Designing a minibinder for a LytTr DNA-binding domain-containing protein

The target, a LytTr DNA-binding domain-containing protein from Bacteroidota, has this sequence: MIFKSEGFSRKLLLKDILYFESIGNDIKVALQNEFIMVPKISISELASHLQHKGFLRIHRSFIINQNQVAAISNHEALIGKISIPVGRSFREAFDHFARQFSAKRLF

The starting design, a 72-residue minibinder, has this one: SKWIVSSPQDAIDLILYLIDRRKKSESLEIVRKLREVLKNSPNIGLVKLIEEYAEQGKYDKADEVAQELASQ

Predicted starting complex, target first:
């Protein structure tokens, strides 16, 4: 997927993306050891493009890569070095994912 | 919060996160569960050491040992 950042185009593999965060009018694309800022894209538009590609919007400001989640609780998901809270209106989508995640739990 | 993890490596990542946030009680809960999972592992000594440092509030040392465990 190609993203425009700081006047340059950058091709990113979806598997290498941890999460997207909406910050003002921009999107932070979080990678393992860095991030890029993509101006003037809405998180809703981005979620539409990522439909059926293993990404899940769990908060008004966050889209996570389901394959990069290390741990979950009832109200947050650990991904990379941060925990992301589950927004109230995203509860049903998260609970569906959480059931699939919990079926493969170690503990 | 009750955390759910799918693998020992993910449990180590959670421990690192909780230690970094100085969440003593939560980190000890996860470390103790990991200790039971790894009770017959050659890595059990590292898990016990993480537990000991976390109990003492020695988070820098606990983090160092948890990173060593992650490298196994």
């Amino acid at each position: 997927m190609i993203f425009k950042s700081e006047g340059f185009s950058r091709k990113l593999l979806l598997k290498d993306i941890l999460y997207f965060e909406s910050i003002g009018n921009d999107i932070k694309v979080a990678l393992q050891n860095e991030f890029i800022m993509v101006p003037k894209i809405s998180i809703s538009e981005l979620a539409s493009h990522l439909q059926h590609k293993g990404f899940l919007r769990i908060h008004r400001s966050f889209i996570i890569n389901q394959n990069q989640v290390a741990a979950i609780s009832n109200h947050e998901a650990l991904i990379g070095k941060i925990s992301i809270p589950v927004g109230r209106s995203f509860r049903e989508a998260f609970d569906h994912f959480a059931r699939q995640f919990s079926a493969k739990r170690l503990f | 919060s009750k955390w759910i993890v799918s693998s020992p490596q993910d449990a180590i990542d959670l421990i690192l996160y909780l230690i970094d946030r100085r969440k003593k009680s939560e980190s000890l809960e996860i470390v103790r569960k990991l200790r039971e999972v790894l009770k017959n592992s050659p890595n059990i000594g590292l898990v016990k050491l993480i537990e000991e440092y976390a109990e003492q509030g020695k988070y820098d040392k606990a983090d160092e040992v948890a990173q060593e465990l992650a490298s196994q």

The site on the target includes strand residues A70, A71, I72, E76, L78, I82 and S83, helix residues F101, S102 and K104, and loop residues S73 to H75 and R105 to F107. The binder meets it with an N-terminal loop and two helices. Every structure and outcome here is a computed prediction, with no measured affinity behind it.

Each round tests a substitution in the binder against the parent sequence, meaning the best design so far.

What does V5Y do in the binder's N-terminal loop?

Result: It is predicted to be very harmful. V5 rests against target A71 and F107 and forms backbone hydrogen bonds with L106 and F107. Tyrosine keeps the side-chain contacts but loses the bond to F107. Binder A11 and I30 also leave F107, and V37 leaves L106, suggesting that the ring crowds its neighbours.

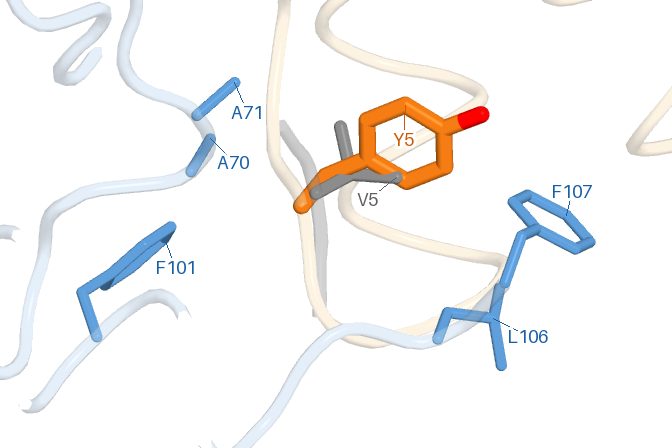
V5Y beside target A71, L106 and F107, with the old side chain gray, the new one orange and target residues blue. Throughout, dashed lines are the polar contacts of just the one model drawn; some don't hold up in repeat predictions, and the text doesn't count them.

How does the flexible side chain of V5M fare?

Result: This substitution is also predicted to be very harmful. Methionine retains valine's contacts and backbone bonds, but binder I30 loses touch with target F107. An unbranched chain may fit this space poorly, though the contacts explain little of so large a drop.

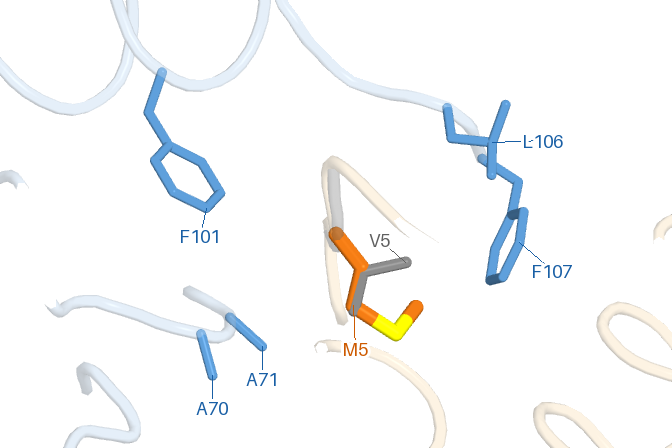
V5M with target A71, L106 and F107.

What happens with P8V, in the binder's first helix?

Result: The change is predicted to be helpful, and P8V enters the parent sequence. Proline lies against target L106, whereas valine only grazes it, so the contacts do not account for the gain.

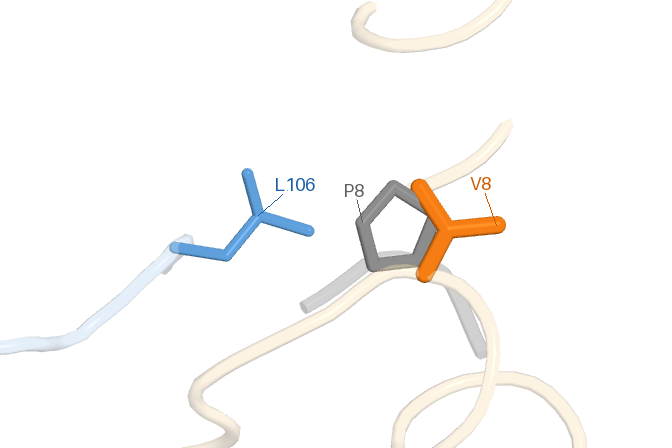
P8V next to target L106.

What comes of shortening a loop side chain with V5A?

Result: A strongly harmful effect is predicted. Alanine keeps the backbone bonds and the contact with target F107 but cannot reach A71. Binder V37 loses F107, while S6 gains F101. The smaller residue probably leaves a gap in the hydrophobic packing.

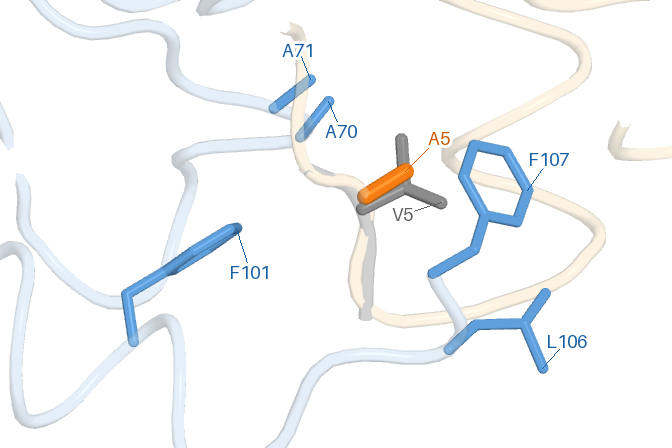
V5A with target A71, F101, L106 and F107.

What about S6N, one step along the loop?

Result: It is predicted to be helpful and joins P8V in the parent sequence. Serine only brushes the target. Asparagine settles against target F101 and K104 and hydrogen-bonds to the backbone of F101 and R105. Its longer reach and amide group plausibly suit this stretch, where the target's main chain is accessible.

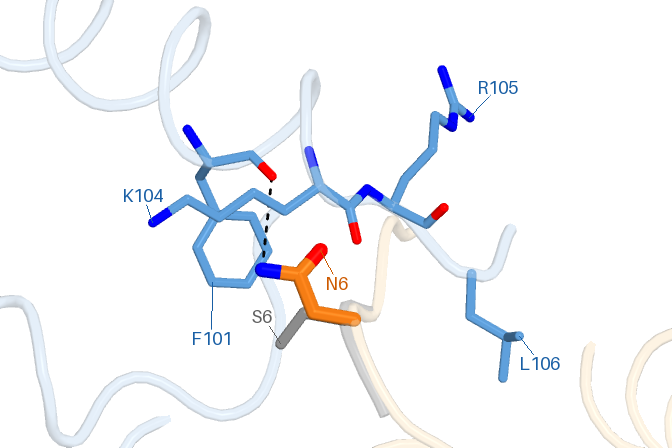
S6N among target F101, K104, R105 and L106.

Does K2R, near the binder's N-terminus, change anything?

Result: The swap is predicted to be harmless but brings no gain, so K2 stays. Both positively charged side chains merely skim target I72, S73 and N74.

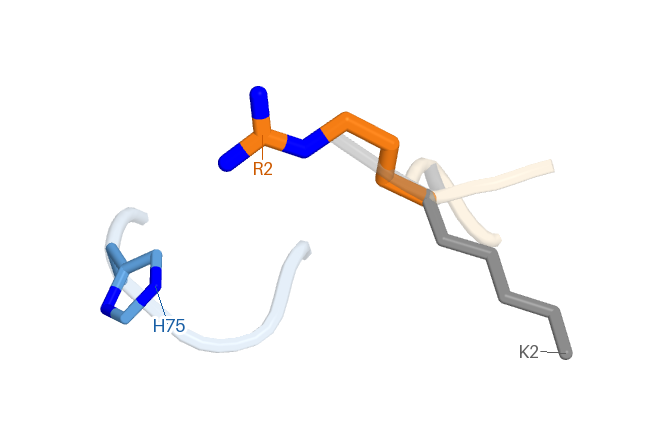
K2R near target H75.

What if V8P returns proline to the first helix?

Result: The reversal is predicted to be harmless, and the parent sequence keeps V8. Proline regains its contact with target L106 to no net effect. With N6 present, valine's earlier advantage is no longer evident.

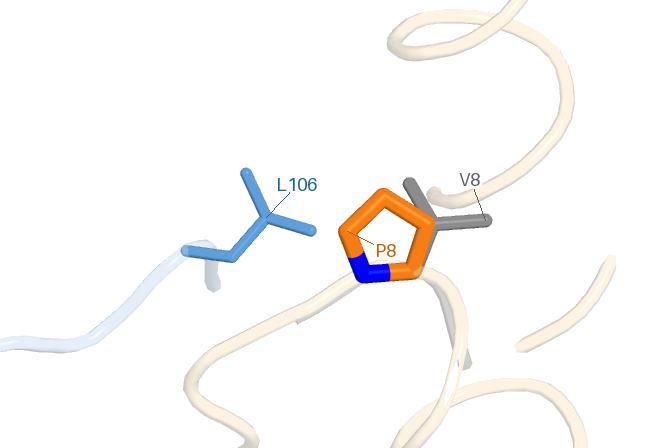
V8P next to target L106.

How does the loop respond to I4V?

Result: Trimming this side chain is predicted to be harmless, with no benefit, and I4 remains. Valine preserves the backbone hydrogen bond with target I72 and the contacts with F101, S102 and R105. Either branched hydrophobic residue seems to cover this surface.

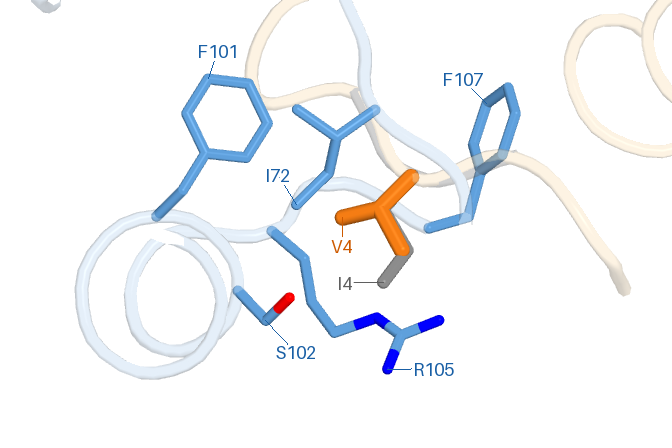
I4V with target I72, F101, S102 and R105.

What does adding a hydroxyl through A11S do in the first helix?

Result: The substitution is predicted to be neutral and is not adopted. Serine touches target F107 as alanine does, probably because it is nearly as small.

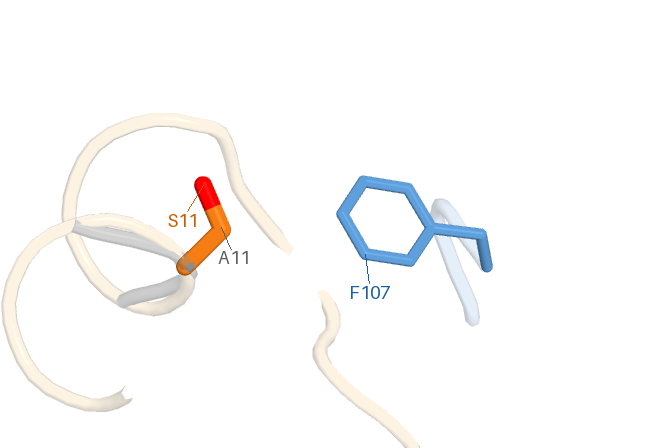
A11S beside target F107.

How does Y17H fare farther along that helix?

Result: It is predicted to be harmless, and Y17 stays. Tyrosine lies across target L78, I82 and S83, while the smaller histidine ring reaches only L78 and I82. The S83 contact appears dispensable.

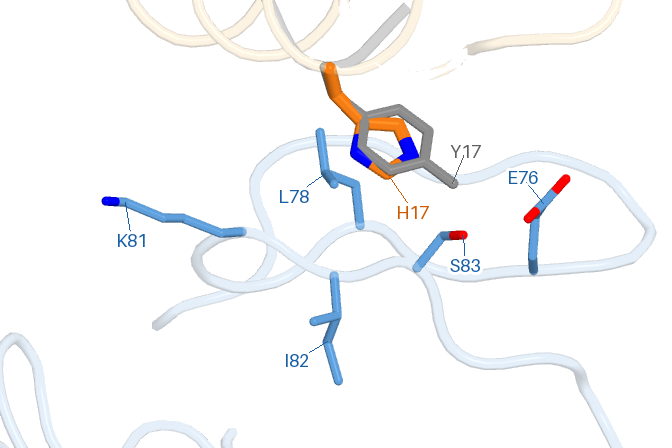
Y17H with target L78, I82 and S83.

What happens when L14K puts a charge in the first helix?

Result: The change is predicted to be severely harmful. Leucine sits against target A71 and L78, but with lysine the complex cannot be modelled reliably, so the new contacts are unknown. A likely cause is the cost of burying a charge against nonpolar strand residues.

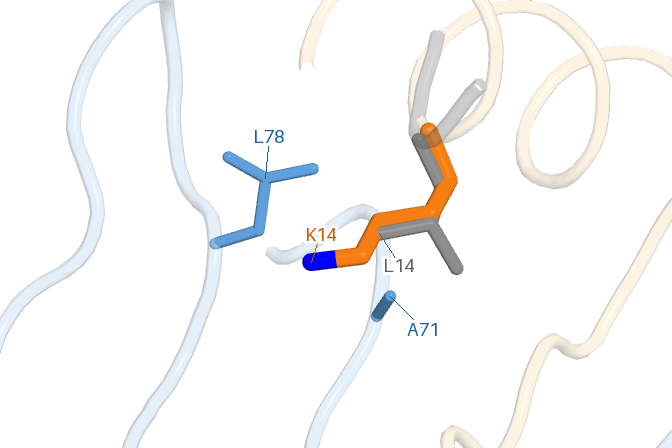
L14K with target A71 and L78.

And I30E, in the binder's second helix?

Result: It is predicted to be harmful. Isoleucine presses against target F107, which glutamate hardly reaches, and binder W3 also loses L78. A carboxylate is probably a poor replacement for a hydrocarbon next to this aromatic ring.

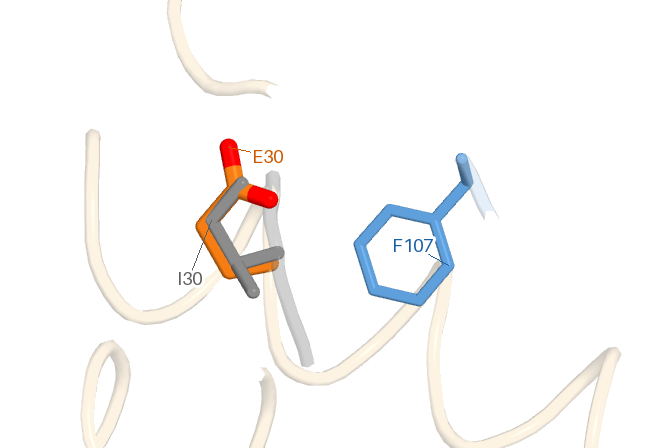
I30E beside target F107.

What follows from removing a first-helix side chain with D10G?

Result: The removal is predicted to be harmless overall, and D10 is retained. Glycine all but loses the contact with target A70, which binder D13 picks up. Binder N6 also loses its hydrogen bonds to F101 and R105, so those bonds may not be the whole reason asparagine helps.

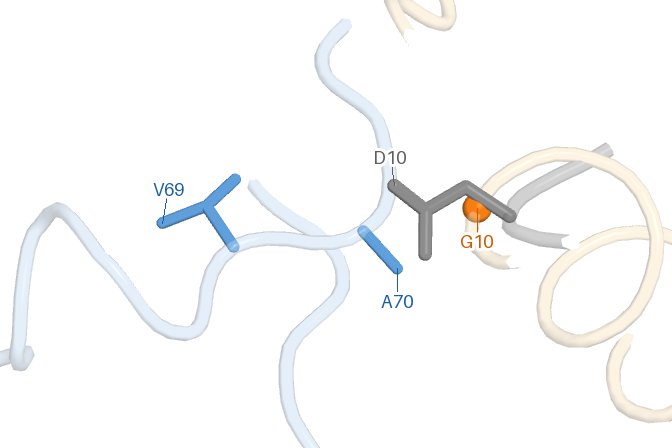
D10G near target V69 and A70.

How does V5I, which adds one carbon, fare in the loop?

Result: It is predicted to be very harmful. Isoleucine keeps the backbone bonds and the contact with target F107 but loses A71. Binder L14 also loses A71 and V37 loses L106, while K2 gains S73 and I4 gains side-chain contact with I72. Since tyrosine, methionine and alanine also do badly, the space seems closely matched to valine.

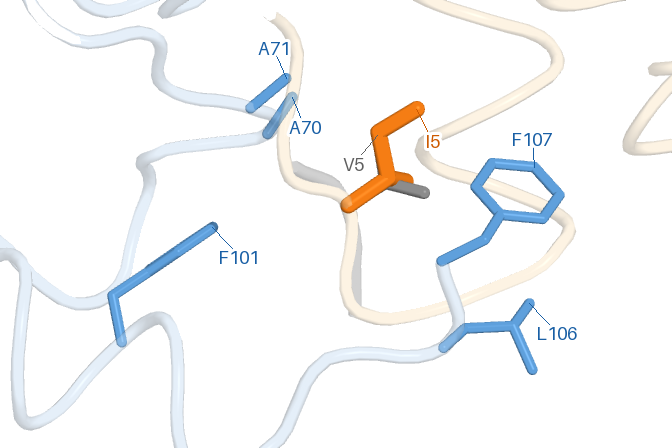
V5I with target A71, L106 and F107.

What does K33F do in the second helix?

Result: The prediction is that it is harmless, and K33 stays. Lysine touches target F107, and phenylalanine reaches both L106 and F107. Binder I4 gains contact with I72, but W3 loses L78, A11 loses F107 and Y17 loses I82. The gains and losses may cancel.

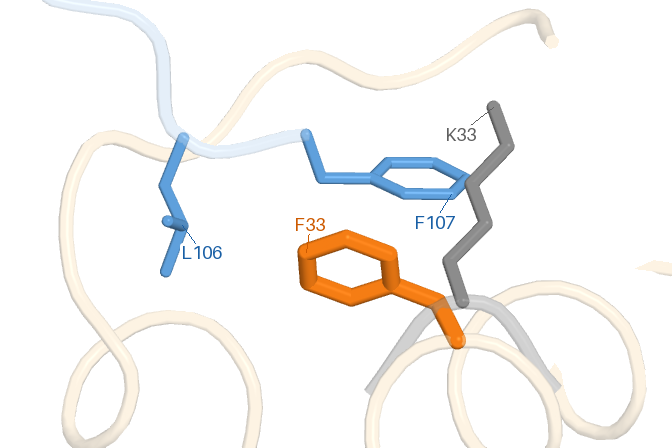
K33F with target L106 and F107.

What about an aromatic ring in the first helix, with L14F?

Result: This is predicted to be strongly harmful. Phenylalanine still meets target A71 and L78, but binder W3 loses L78, V5 loses A71, and Y17 trades S83 for K81. The rigid ring seems to displace its neighbours. Taken with L14K, this suggests that the position needs both nonpolar character and a leucine-like shape.

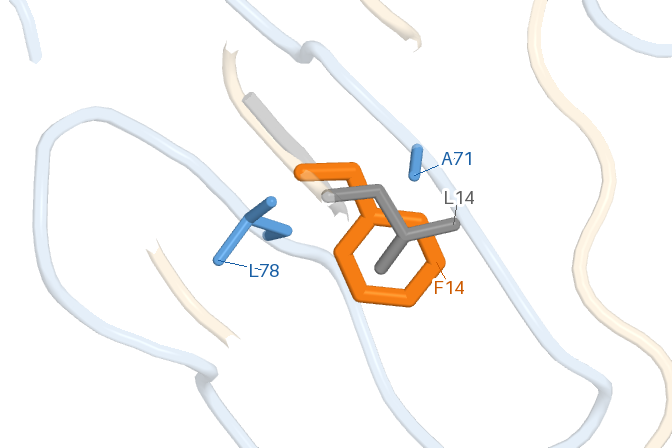
L14F with target A71 and L78.

How does the loop take W3K?

Result: The substitution is predicted to be very harmful. Tryptophan spreads over target A71, I72, S73, E76 and L78. Lysine gives up that coverage for a salt bridge with E76, and a probably exposed ion pair seems unable to replace the broad ring.

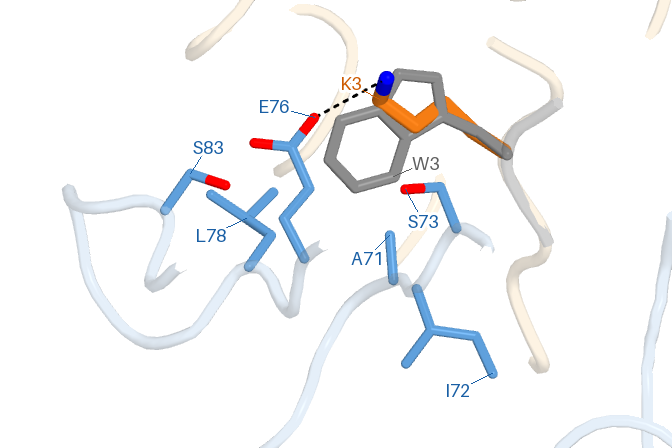
W3K with target A71, I72, S73, E76 and L78.

The best design overall carries S6N+P8V and is predicted to be far better than the start. Its interface is modelled with confidence, and its sequence is: SKWIVNSVQDAIDLILYLIDRRKKSESLEIVRKLREVLKNSPNIGLVKLIEEYAEQGKYDKADEVAQELASQ

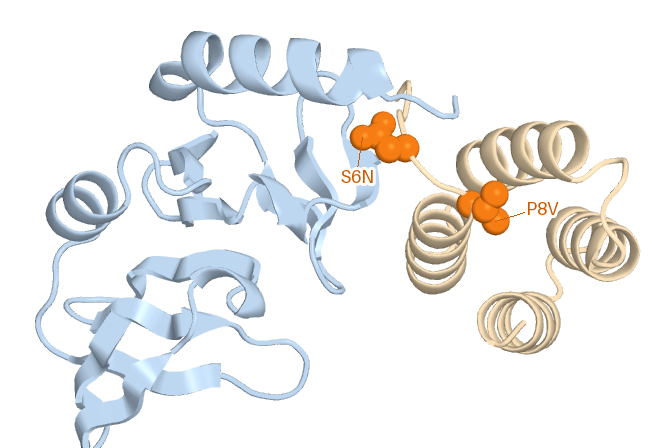
The whole final complex, with the target pale blue, the binder pale orange and the side chains that differ from the start as orange spheres.

What does this target want from a binder?

The predictions favor an N-terminal loop that hydrogen-bonds through its backbone to target I72, L106 and F107, supported by closely fitted hydrophobic side chains. On the binder, that means a broad ring such as W3 over the target's strands, valine specifically at position 5 between A71 and F107, leucine at 14 against A71 and L78, and a nonpolar residue such as I30 against F107. Asparagine is favored at position 6, beside target F101, K104 and R105. Valine at 8 helps at first, though proline does about as well once N6 is present.

Binder positions 2, 4, 10, 11, 17 and 33 tolerate the substitutions tried, without predicted gain. The predictions argue against charged residues at 3, 14 or 30, a bulky ring at 14, and either enlarging or shrinking V5.